# An antibody Fv against a DUF2087 domain-containing protein

The target, a DUF2087 domain-containing protein from Streptomycetaceae: MSENAATGPRAVTALFPRGRLTAIPRKTARREQVLVHLSETLFERDRDYSEREVNEALLTVHDDFSALRRHLVIGGHLSRTRDGSSYRRGK

The starting antibody Fv: VH: EVQLQESGPGLVKPGGSLSLSCAASGFTFDIHSMSWVRQTPERGLEWVAYISPDGSEKYAPSTVKGRFTVSRDNAKNTLYLQMNSLTSEDTAVYYCAAIPPVGGPYLLYWGQGTLVTVSS VL: DIQMTQSPASLSASVGDRVTITCRASENILPFLAWYQQKPGKSPKLLVYNAKKLQEGVPSRFSGSGSGTDFSLTISSLQPEDFATYYCQHYRKLPDTFGSGTKLEIK

Backbone model:
């Protein structure tokens, strides 16, 4: 019962003072929770985004948007074309 | 329907204290950071307090730091502002406001405002 | 602290007019700027966030633009309900500060 509360949206929002992420979590499980949350709140399914559009969205959340973007792609939450010209929600 | 409703108007003497409350409904209160903003005709809008969703982080500007304390009770969907050592410069309309859970901190929802008058 | 300079302080216009209100920041704040509308006796209402994004339910005649330090709110064809005071606000870093407002009045 209490374990699910620690993994829900309320648990991850504690990492977003003023709606912004102060640090990308180093622990893989907590970082995955953040990446899932960001993909669900910032990006629509069935829509393509330019890299600039992705960066602008991530900048509203965290200053090191390049690091967030890398994590989102590596984790499969965003997929991109080989040349990086287009991004979309993964899976 | 989203609603934020501040406690009713207050009158207090200089040096006194007052506690404001803000009741929230129509949205998931405990995932939003919250803010208090005050307004006068002379000074316009001024941010005066911020609190994170779980209440663990709080900030205030230097104009009120040490005198104003923000808190929240997520079980009651209520935001609070404790105001101490009040002066006539604290006379204003006070608004509570909600910040989006991600991508803020602009003020997404606003309360109706409540007048606080500090006067002899 | 980041200073916000909003202009004009007041503006008279007619229904159907196109108007532009400006806000200048003392340093680069893009995209961290919002516009609010406040009618007499009412609280502010969010119109535009992150400089250019229109809040849900806001008519498409409102638009935000800007780069770096210079930002604008444009109303393409004024309606009677648009006569109000408009405020900008930055949220790049604390303290978040507001412009002094632009009162838009019927001519």
């Amino acid at each position: 019962m209490s374990e699910n509360a620690a993994t829900g949206p309320r648990a991850v929002t504690a990492l977003f003072p003023r709606g912004r992420l102060t640090a990308i979590p180093r622990k893989t499980a907590r970082r995955e929770q953040v990446l899932v949350h960001l993909s669900e709140t910032l990006f629509e399914r069935d829509r393509d985004y330019s890299e600039r559009e992705v960066n602008e969205a991530l900048l509203t959340v965290h200053d090191d948007f390049s690091a967030l973007r890398r994590h989102l792609v590596i984790g499969g939450h965003l997929s991109r074309t080989r040349d990086g010209s287009s991004y979309r929600r993964g899976k | 329907e989203v609603q934020l409703q501040e406690s009713g108007p207050g009158l207090v003497k200089p040096g006194g204290s007052l506690s404001l409350s803000c009741a929230a409904s129509g949205f998931t209160f405990d995932i939003h950071s919250m803010s208090w903003v005050r307004q006068t005709p002379e000074r316009g809008l001024e941010w005066v307090a911020y609190i994170s969703p779980d209440g663990s982080e709080k900030y205030a500007p230097s104009t009120v730091k040490g005198r104003f304390t923000v808190s929240r009770d997520n079980a009651k969907n209520t935001l609070y502002l404790q105001m101490n050592s009040l002066t006539s410069e604290d006379t204003a309309v006070y608004y509570c406001a909600a910040i989006p859970p991600v991508g803020g901190p602009y003020l997404l929802y606003w309360g109706q405002g409540t007048l606080v008058t500090v006067s002899s | 602290d980041i200073q916000m300079t909003q202009s004009p302080a007041s503006l008279s216009a007619s229904v159907g007019d196109r108007v532009t209100i400006t806000c200048r920041a003392s340093e680069n704040i893009l995209p961290f700027l919002a516009w609010y509308q406040q009618k007499p006796g009412k609280s502010p209402k969010l119109l535009v966030y992150n400089a250019k994004k229109l809040q849900e339910g806001v008519p498409s005649r409102f638009s935000g633009s800007g780069s770096g330090t210079d930002f604008s709110l444009t109303i393409s064809s004024l309606q009677p309900e648009d006569f109000a005071t408009y405020y900008c606000q930055h949220y790049r870093k604390l303290p978040d500060t507001f412009g002094s407002g632009t009162k838009l009045e019927i001519k």

The site centered on a target loop running from F16 to R20. On one side lay the helical residues R10 and T13, and on the other H37, L59, T60 and the loop residue D63. In the starting model, R18 reached in between the antibody's two chains, the heavy chain covered R10 and P17, and the light chain lay against L59 and T60.

Antibody residues carry the prefix H: or L: and are numbered sequentially along each chain, while target residues have no prefix. Every structure and every effect on binding described here was computed, and none was measured. Each round was built on, and compared with, the best design up to that point, called the parent sequence.

## The edge of the loop, from T13 to R18

Round 1 combined H:P53Q+H:E57Q+H:P101L. In CDR-H2, H:P53 had only grazed T13 and H:E57 had rested against P17, while H:P101 in CDR-H3 had brushed F16 and G19. The modelled interface improved, and all three substitutions entered the parent sequence.

H:Q53 now hydrogen-bonded to the backbone of T13 and F16, whereas H:Q57 and H:L101 made much the same contacts as their predecessors. Glutamine has the reach and the polar amide that proline lacks, so position 53 was the likeliest source of the gain, although it was not tested alone.

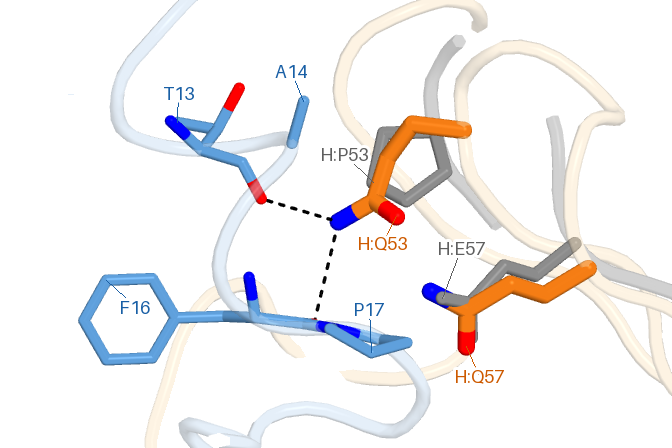
H:P53Q and H:E57Q beside T13, A14, F16 and P17, with old side chains in gray, new ones in orange and target residues in blue. These views use one predicted model apiece and draw its polar contacts as dashes; only those that persist from model to model count as bonds in the text.

Round 2 tried H:Q57A+L:K52W+L:L94Y. H:Q57 had lain against P17, L:K52 in CDR-L2 had been at the fringe of E56, and L:L94 in CDR-L3 had flanked R18. The variant was predicted to bind far worse and was dropped. It gave no reliable placement on the target, so there were no new contacts to read. Lost packing at P17 or crowding by either aromatic ring could have contributed.

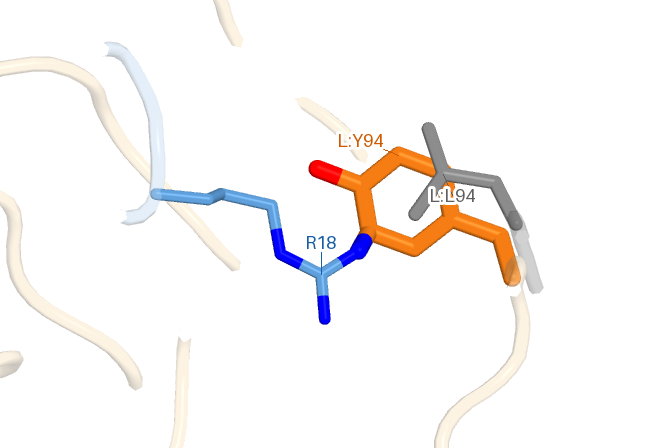
L:L94Y next to the target's R18.

Round 3 made the single substitution H:S52I, at a CDR-H2 serine with no consistent contact. This was predicted to strengthen binding, and the isoleucine was kept.

H:I52 settled against P17. Nearby, H:S33 and H:Y59 gained packing against R18, while H:Y50 gave up its hydrogen bond to the R18 backbone. A proline ring offers a small nonpolar surface, and isoleucine probably covered what serine had been too short and polar to use.

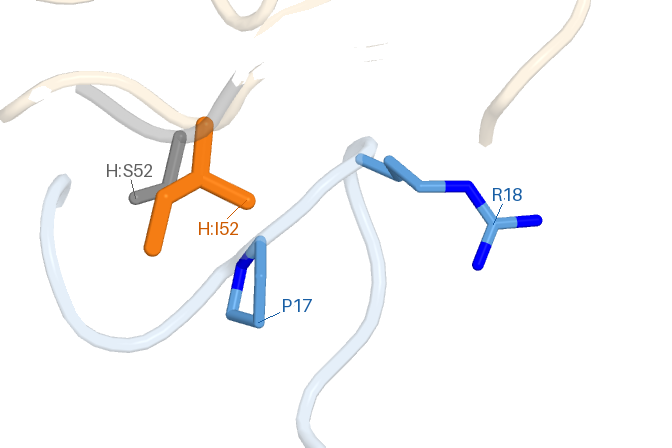
H:S52I with P17 and R18 of the target.

Round 4 introduced H:S33D in CDR-H1, where the serine had touched R18 and hydrogen-bonded to its backbone. The result was a predicted loss, and the serine stayed.

The aspartate kept the backbone bond and met P17, but formed no salt bridge with R18. H:I52 lost P17, H:Y59 lost R18, and H:Q53 gave up its bond to F16 while making new contacts with T13 and A14. The larger, charged side chain appeared to disturb its neighbors without finding a partner for its charge.

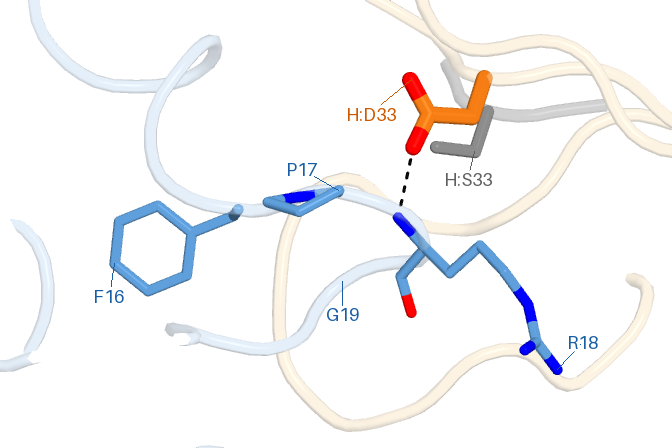
H:S33D alongside the target loop from F16 to G19.

## CDR-H3 and the flanks of the site

In round 5, H:V102R replaced the CDR-H3 valine that had nestled against F16 and H37. The substitution was computed to be strongly unfavorable and was discarded. No dependable model of the complex emerged. The valine faced a largely nonpolar patch, with L38, L42 and V61 nearby, and a long, charged arginine would probably have been hard to accommodate there.

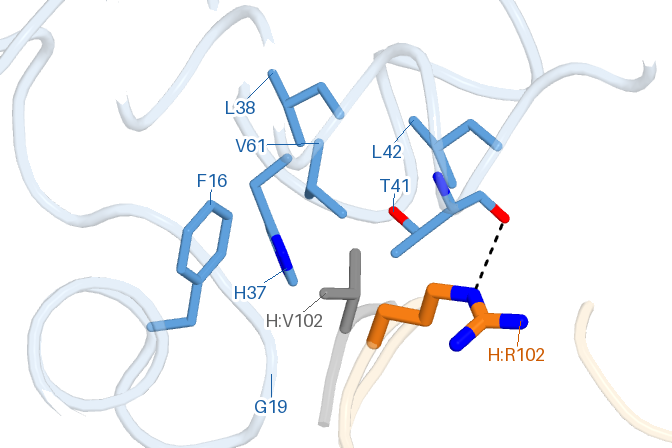
H:V102R amid F16, H37, L38, T41, L42 and V61.

Round 6 brought together H:I31V+H:L101V+L:L94R. H:I31 in CDR-H1 had leaned on R10, H:L101 had skimmed F16 and G19, and L:L94 had lined the side of R18. The modelled interface deteriorated, leaving the parent sequence unchanged.

H:V31 still reached R10 and H:V101 picked up T13, but L:R94 put a positive charge close to R18, and H:Y59 lost its contact with that residue. Repulsion between the arginines was the most plausible cause, though the two valines could not be excluded.

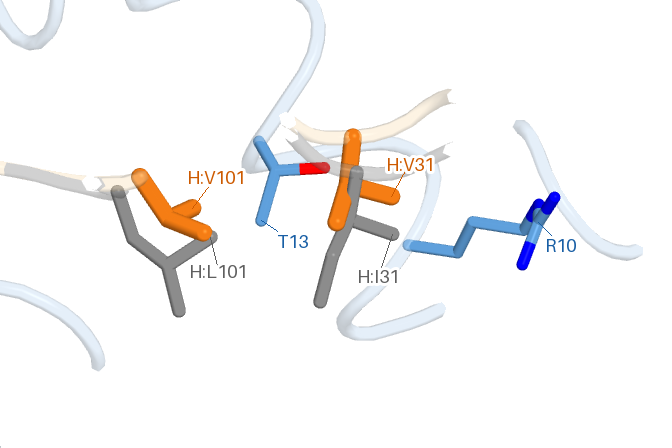
H:L101V and H:I31V near R10 and T13.

Round 7 tested H:T28P, at a CDR-H1 threonine that had made only glancing contact with R10. Predicted binding was essentially unchanged, and the proline was not adopted. It touched R10 just as lightly, which suggested that neither side chain contributed much at this outer edge.

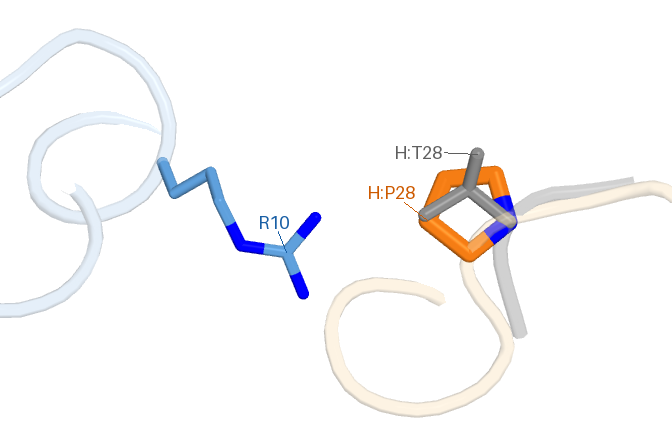
H:T28P and the target's R10.

Round 8 moved to CDR-L1 with L:P31A, replacing a proline that had rested on the target's L59. This was predicted to weaken binding, so the proline remained. Alanine made no lasting contact with the target. The ring had probably supplied useful nonpolar surface against the leucine, and it may also have steadied the antibody loop.

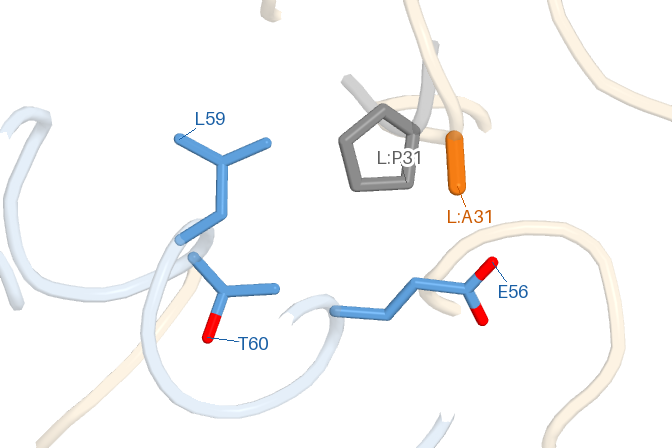
L:P31A facing E56, L59 and T60.

Round 9 rewrote part of CDR-H3 as H:G103S+H:G104S+H:P105T. H:G103 had formed a backbone-to-backbone hydrogen bond with G19, H:G104 had passed lightly over R18, G19, R20 and T60, and H:P105 had sat against R18. A large predicted loss followed, and the variant was set aside.

Its position on the target could not be modelled with confidence. Glycine permits close approach and unusual backbone angles, while proline restricts the chain, so the original stretch may have set the shape needed to meet G19. The three substitutions could not be judged separately.

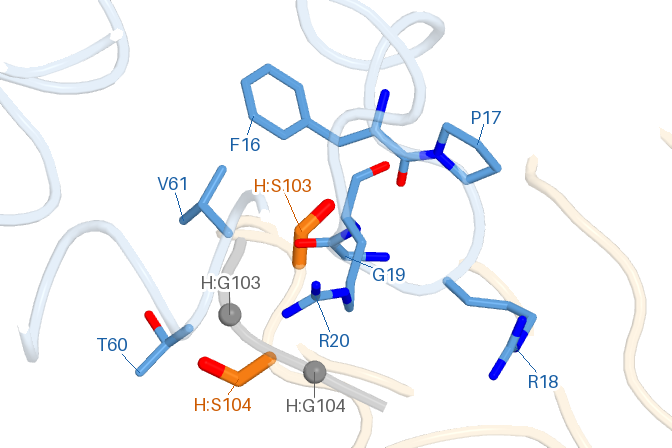
H:G103S and H:G104S, superimposed on the parent's pose, with the target's F16 to R20, T60 and V61.

## The residues surrounding R18

Round 10 made L:D96G in CDR-L3. This aspartate had formed a salt bridge with R18 in the starting design, although it touched the arginine only lightly in the current parent sequence. The glycine variant was predicted to bind much worse and was not retained.

No trustworthy complex was obtained, and so slight a contact did not by itself explain the size of the loss. The negative charge may have mattered even at a distance, or glycine may have loosened CDR-L3.

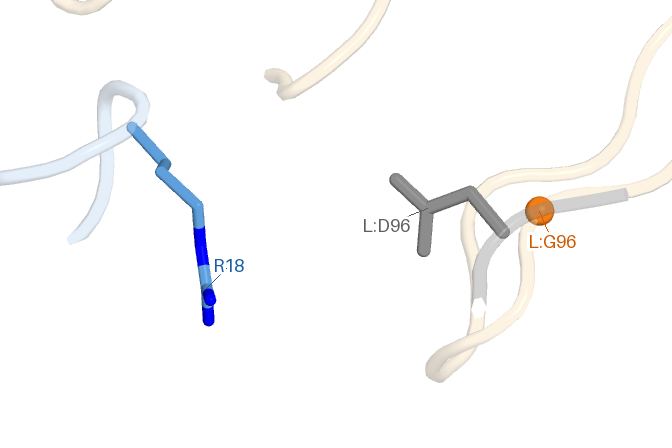
L:D96G near R18 of the target.

Round 11 tried H:Y50D, at a CDR-H2 tyrosine whose ring had lain against R18. The substitution was computed to be favorable and joined the parent sequence.

H:D50 formed a salt bridge with R18, and H:V102 extended its contacts to V61. With L:D96 also paired to the arginine, R18 now had an acidic partner from each chain. The contrast with H:S33D suggested that an added acid paid off where it could reach the charged end of R18, and not where it faced the backbone.

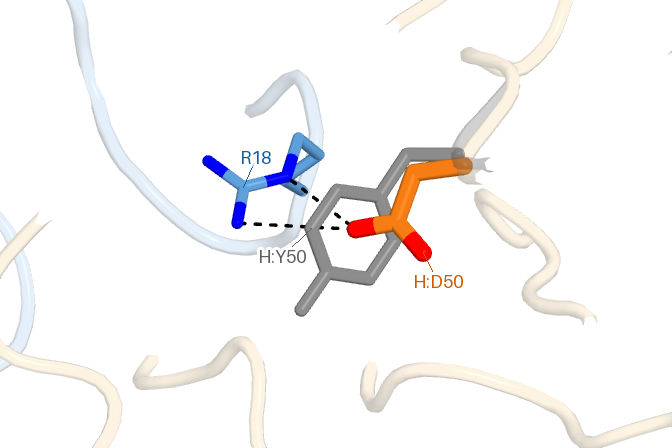
H:Y50D with the target's R18.

Round 12 combined H:T28D+H:D50Y+H:I52S, returning positions 50 and 52 to their starting residues. H:T28 had been at the margin of R10, H:D50 had been paired with R18, and H:I52 had covered P17. The modelled interface deteriorated sharply, and the parent sequence stood.

H:D28 gained a salt bridge with R10, H:Y50 regained its packing and backbone bond at R18, and H:Q57 met P17. However, the salt bridge from position 50 was gone, H:S52 held nothing, and H:S33, H:Y59 and H:V102 lost packing. Undoing two predicted gains probably accounted for the decline. Whatever the peripheral salt bridge was worth, it did not compensate.

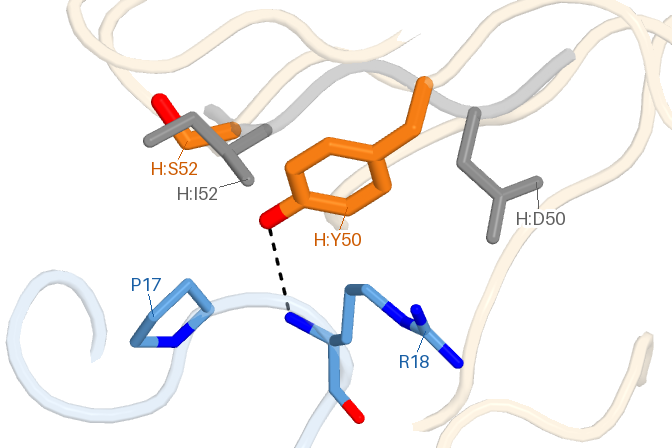
H:D50Y and H:I52S beside P17 and R18.

## The light-chain face and the rim around R18

Round 13 applied H:Y59L+L:P31G+L:F32I. H:Y59 had bordered R18, L:P31 had touched L59, and L:F32 in CDR-L1 had spread across R20, L59 and T60. The combination was predicted to bind worse and was not carried forward.

H:L59 still reached R18, but L:G31 lost contact and L:I32 only grazed the target's L59. L:L30 took up some packing there, as did H:D50 on R18, while H:V102 lost V61 and L:L94 lost R18. Stripping both rings from CDR-L1 was the likely problem, in keeping with the result for L:P31A.

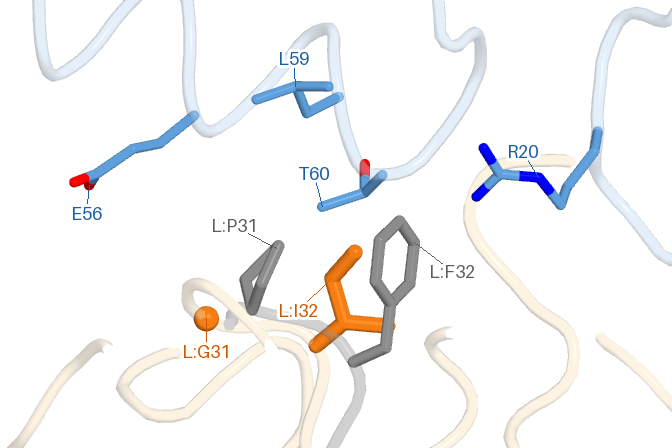
L:F32I and L:P31G opposite R20, E56, L59 and T60.

Round 14 examined H:P105Q alone, changing the CDR-H3 proline that had pressed against R18. It was computed to be unfavorable, and the proline was retained.

The glutamine kept that packing and added a hydrogen bond to the R18 backbone. H:G104 also bonded to the T60 backbone, and H:I52 reached R18. Yet L:D96 lost its salt bridge and H:V102 lost V61. The new hydrogen bonds seemed a poor exchange for those contacts and for the rigidity of proline.

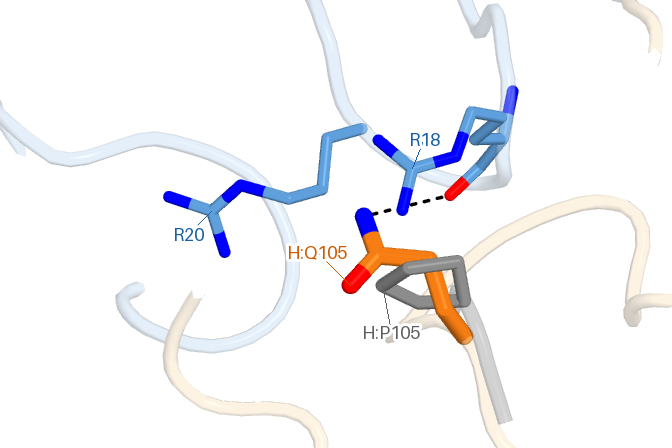
H:P105Q with R18 and R20.

Round 15 placed L:E56F in CDR-L2, at a glutamate that had not engaged the target in any steady way. The change was computed to be about neutral and was left out. Phenylalanine found no regular partner either, so the position probably lay outside the working interface.

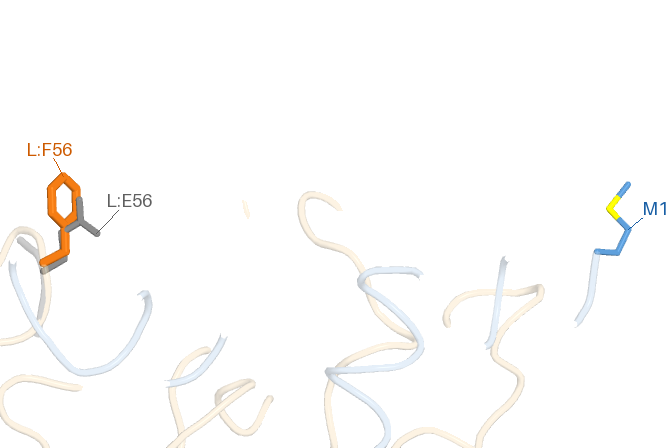
L:E56F shown with the target's M1.

Round 16 introduced H:Y59F+L:L30Y+L:L94Y. H:Y59 and L:L94 had both flanked R18, and L:L30 in CDR-L1 had made faint contact with E56 and L59. Together the substitutions were predicted to weaken binding, and they were not kept.

H:F59 stayed against R18, while L:Y30 lay against and hydrogen-bonded to E56, and L:Y94 did the same with R18. Only the contact between H:V102 and V61 disappeared, so the contacts did not readily explain the outcome. L:L94Y had also been part of the predicted loss in round 2, but it was never isolated.

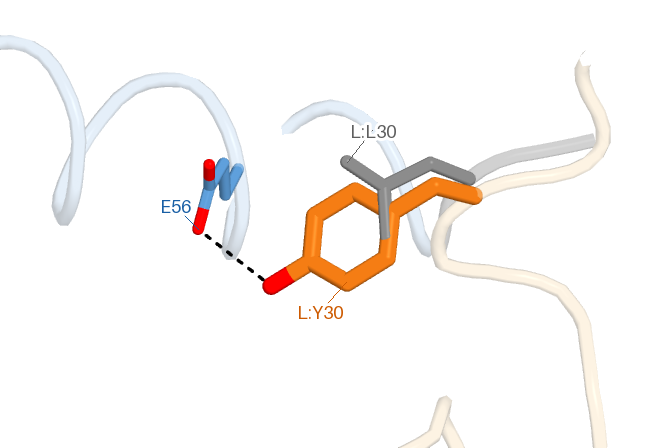
L:L30Y next to the target's E56.

## What the target wants from a binder

The best design came from round 11 and carried H:Y50D+H:S52I+H:P53Q+H:E57Q+H:P101L. It was predicted to bind far better than the starting Fv, with a confidently modelled interface.

Its sequence: VH: EVQLQESGPGLVKPGGSLSLSCAASGFTFDIHSMSWVRQTPERGLEWVADIIQDGSQKYAPSTVKGRFTVSRDNAKNTLYLQMNSLTSEDTAVYYCAAIPLVGGPYLLYWGQGTLVTVSS VL: DIQMTQSPASLSASVGDRVTITCRASENILPFLAWYQQKPGKSPKLLVYNAKKLQEGVPSRFSGSGSGTDFSLTISSLQPEDFATYYCQHYRKLPDTFGSGTKLEIK

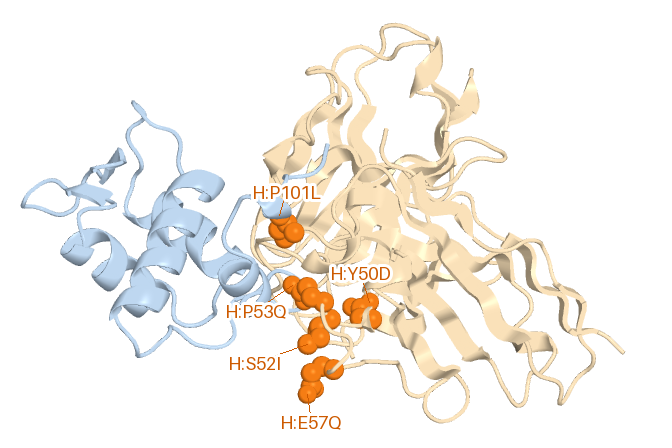
The whole final complex, with the target in pale blue, the antibody in pale orange and the side chains that differ from the start as orange spheres.

The predictions favored a binder built around R18, with aspartates at H:50 and L:96 to meet its charge and a small, neutral serine at H:33 to bond to its backbone. H:Y59, H:I99, H:P105 and L:L94 completed the packing around it. Along the same target loop, they favored a nonpolar side chain at H:52 over P17 and, less certainly, a glutamine at H:53 reaching the backbone of T13 and F16.

In CDR-H3, the models preferred a compact hydrophobic residue at H:102 against F16, H37 and V61, followed by the original glycine-glycine-proline stretch with its backbone bond to G19. On the light chain, they preferred the rings of L:P31 and L:F32 over the surface around L59 and T60. Salt bridges from H:D30 to R10 and from L:R92 to D63 persisted at the edges, though neither was tested.

The predictions argued against arginine at H:102, aspartate at H:33, smaller residues at L:31 and, probably, a positive charge beside R18. The substitutions tried alone at H:28 and L:56 offered nothing, and extra hydrogen bonds or peripheral salt bridges brought no predicted gain when central contacts were lost alongside them.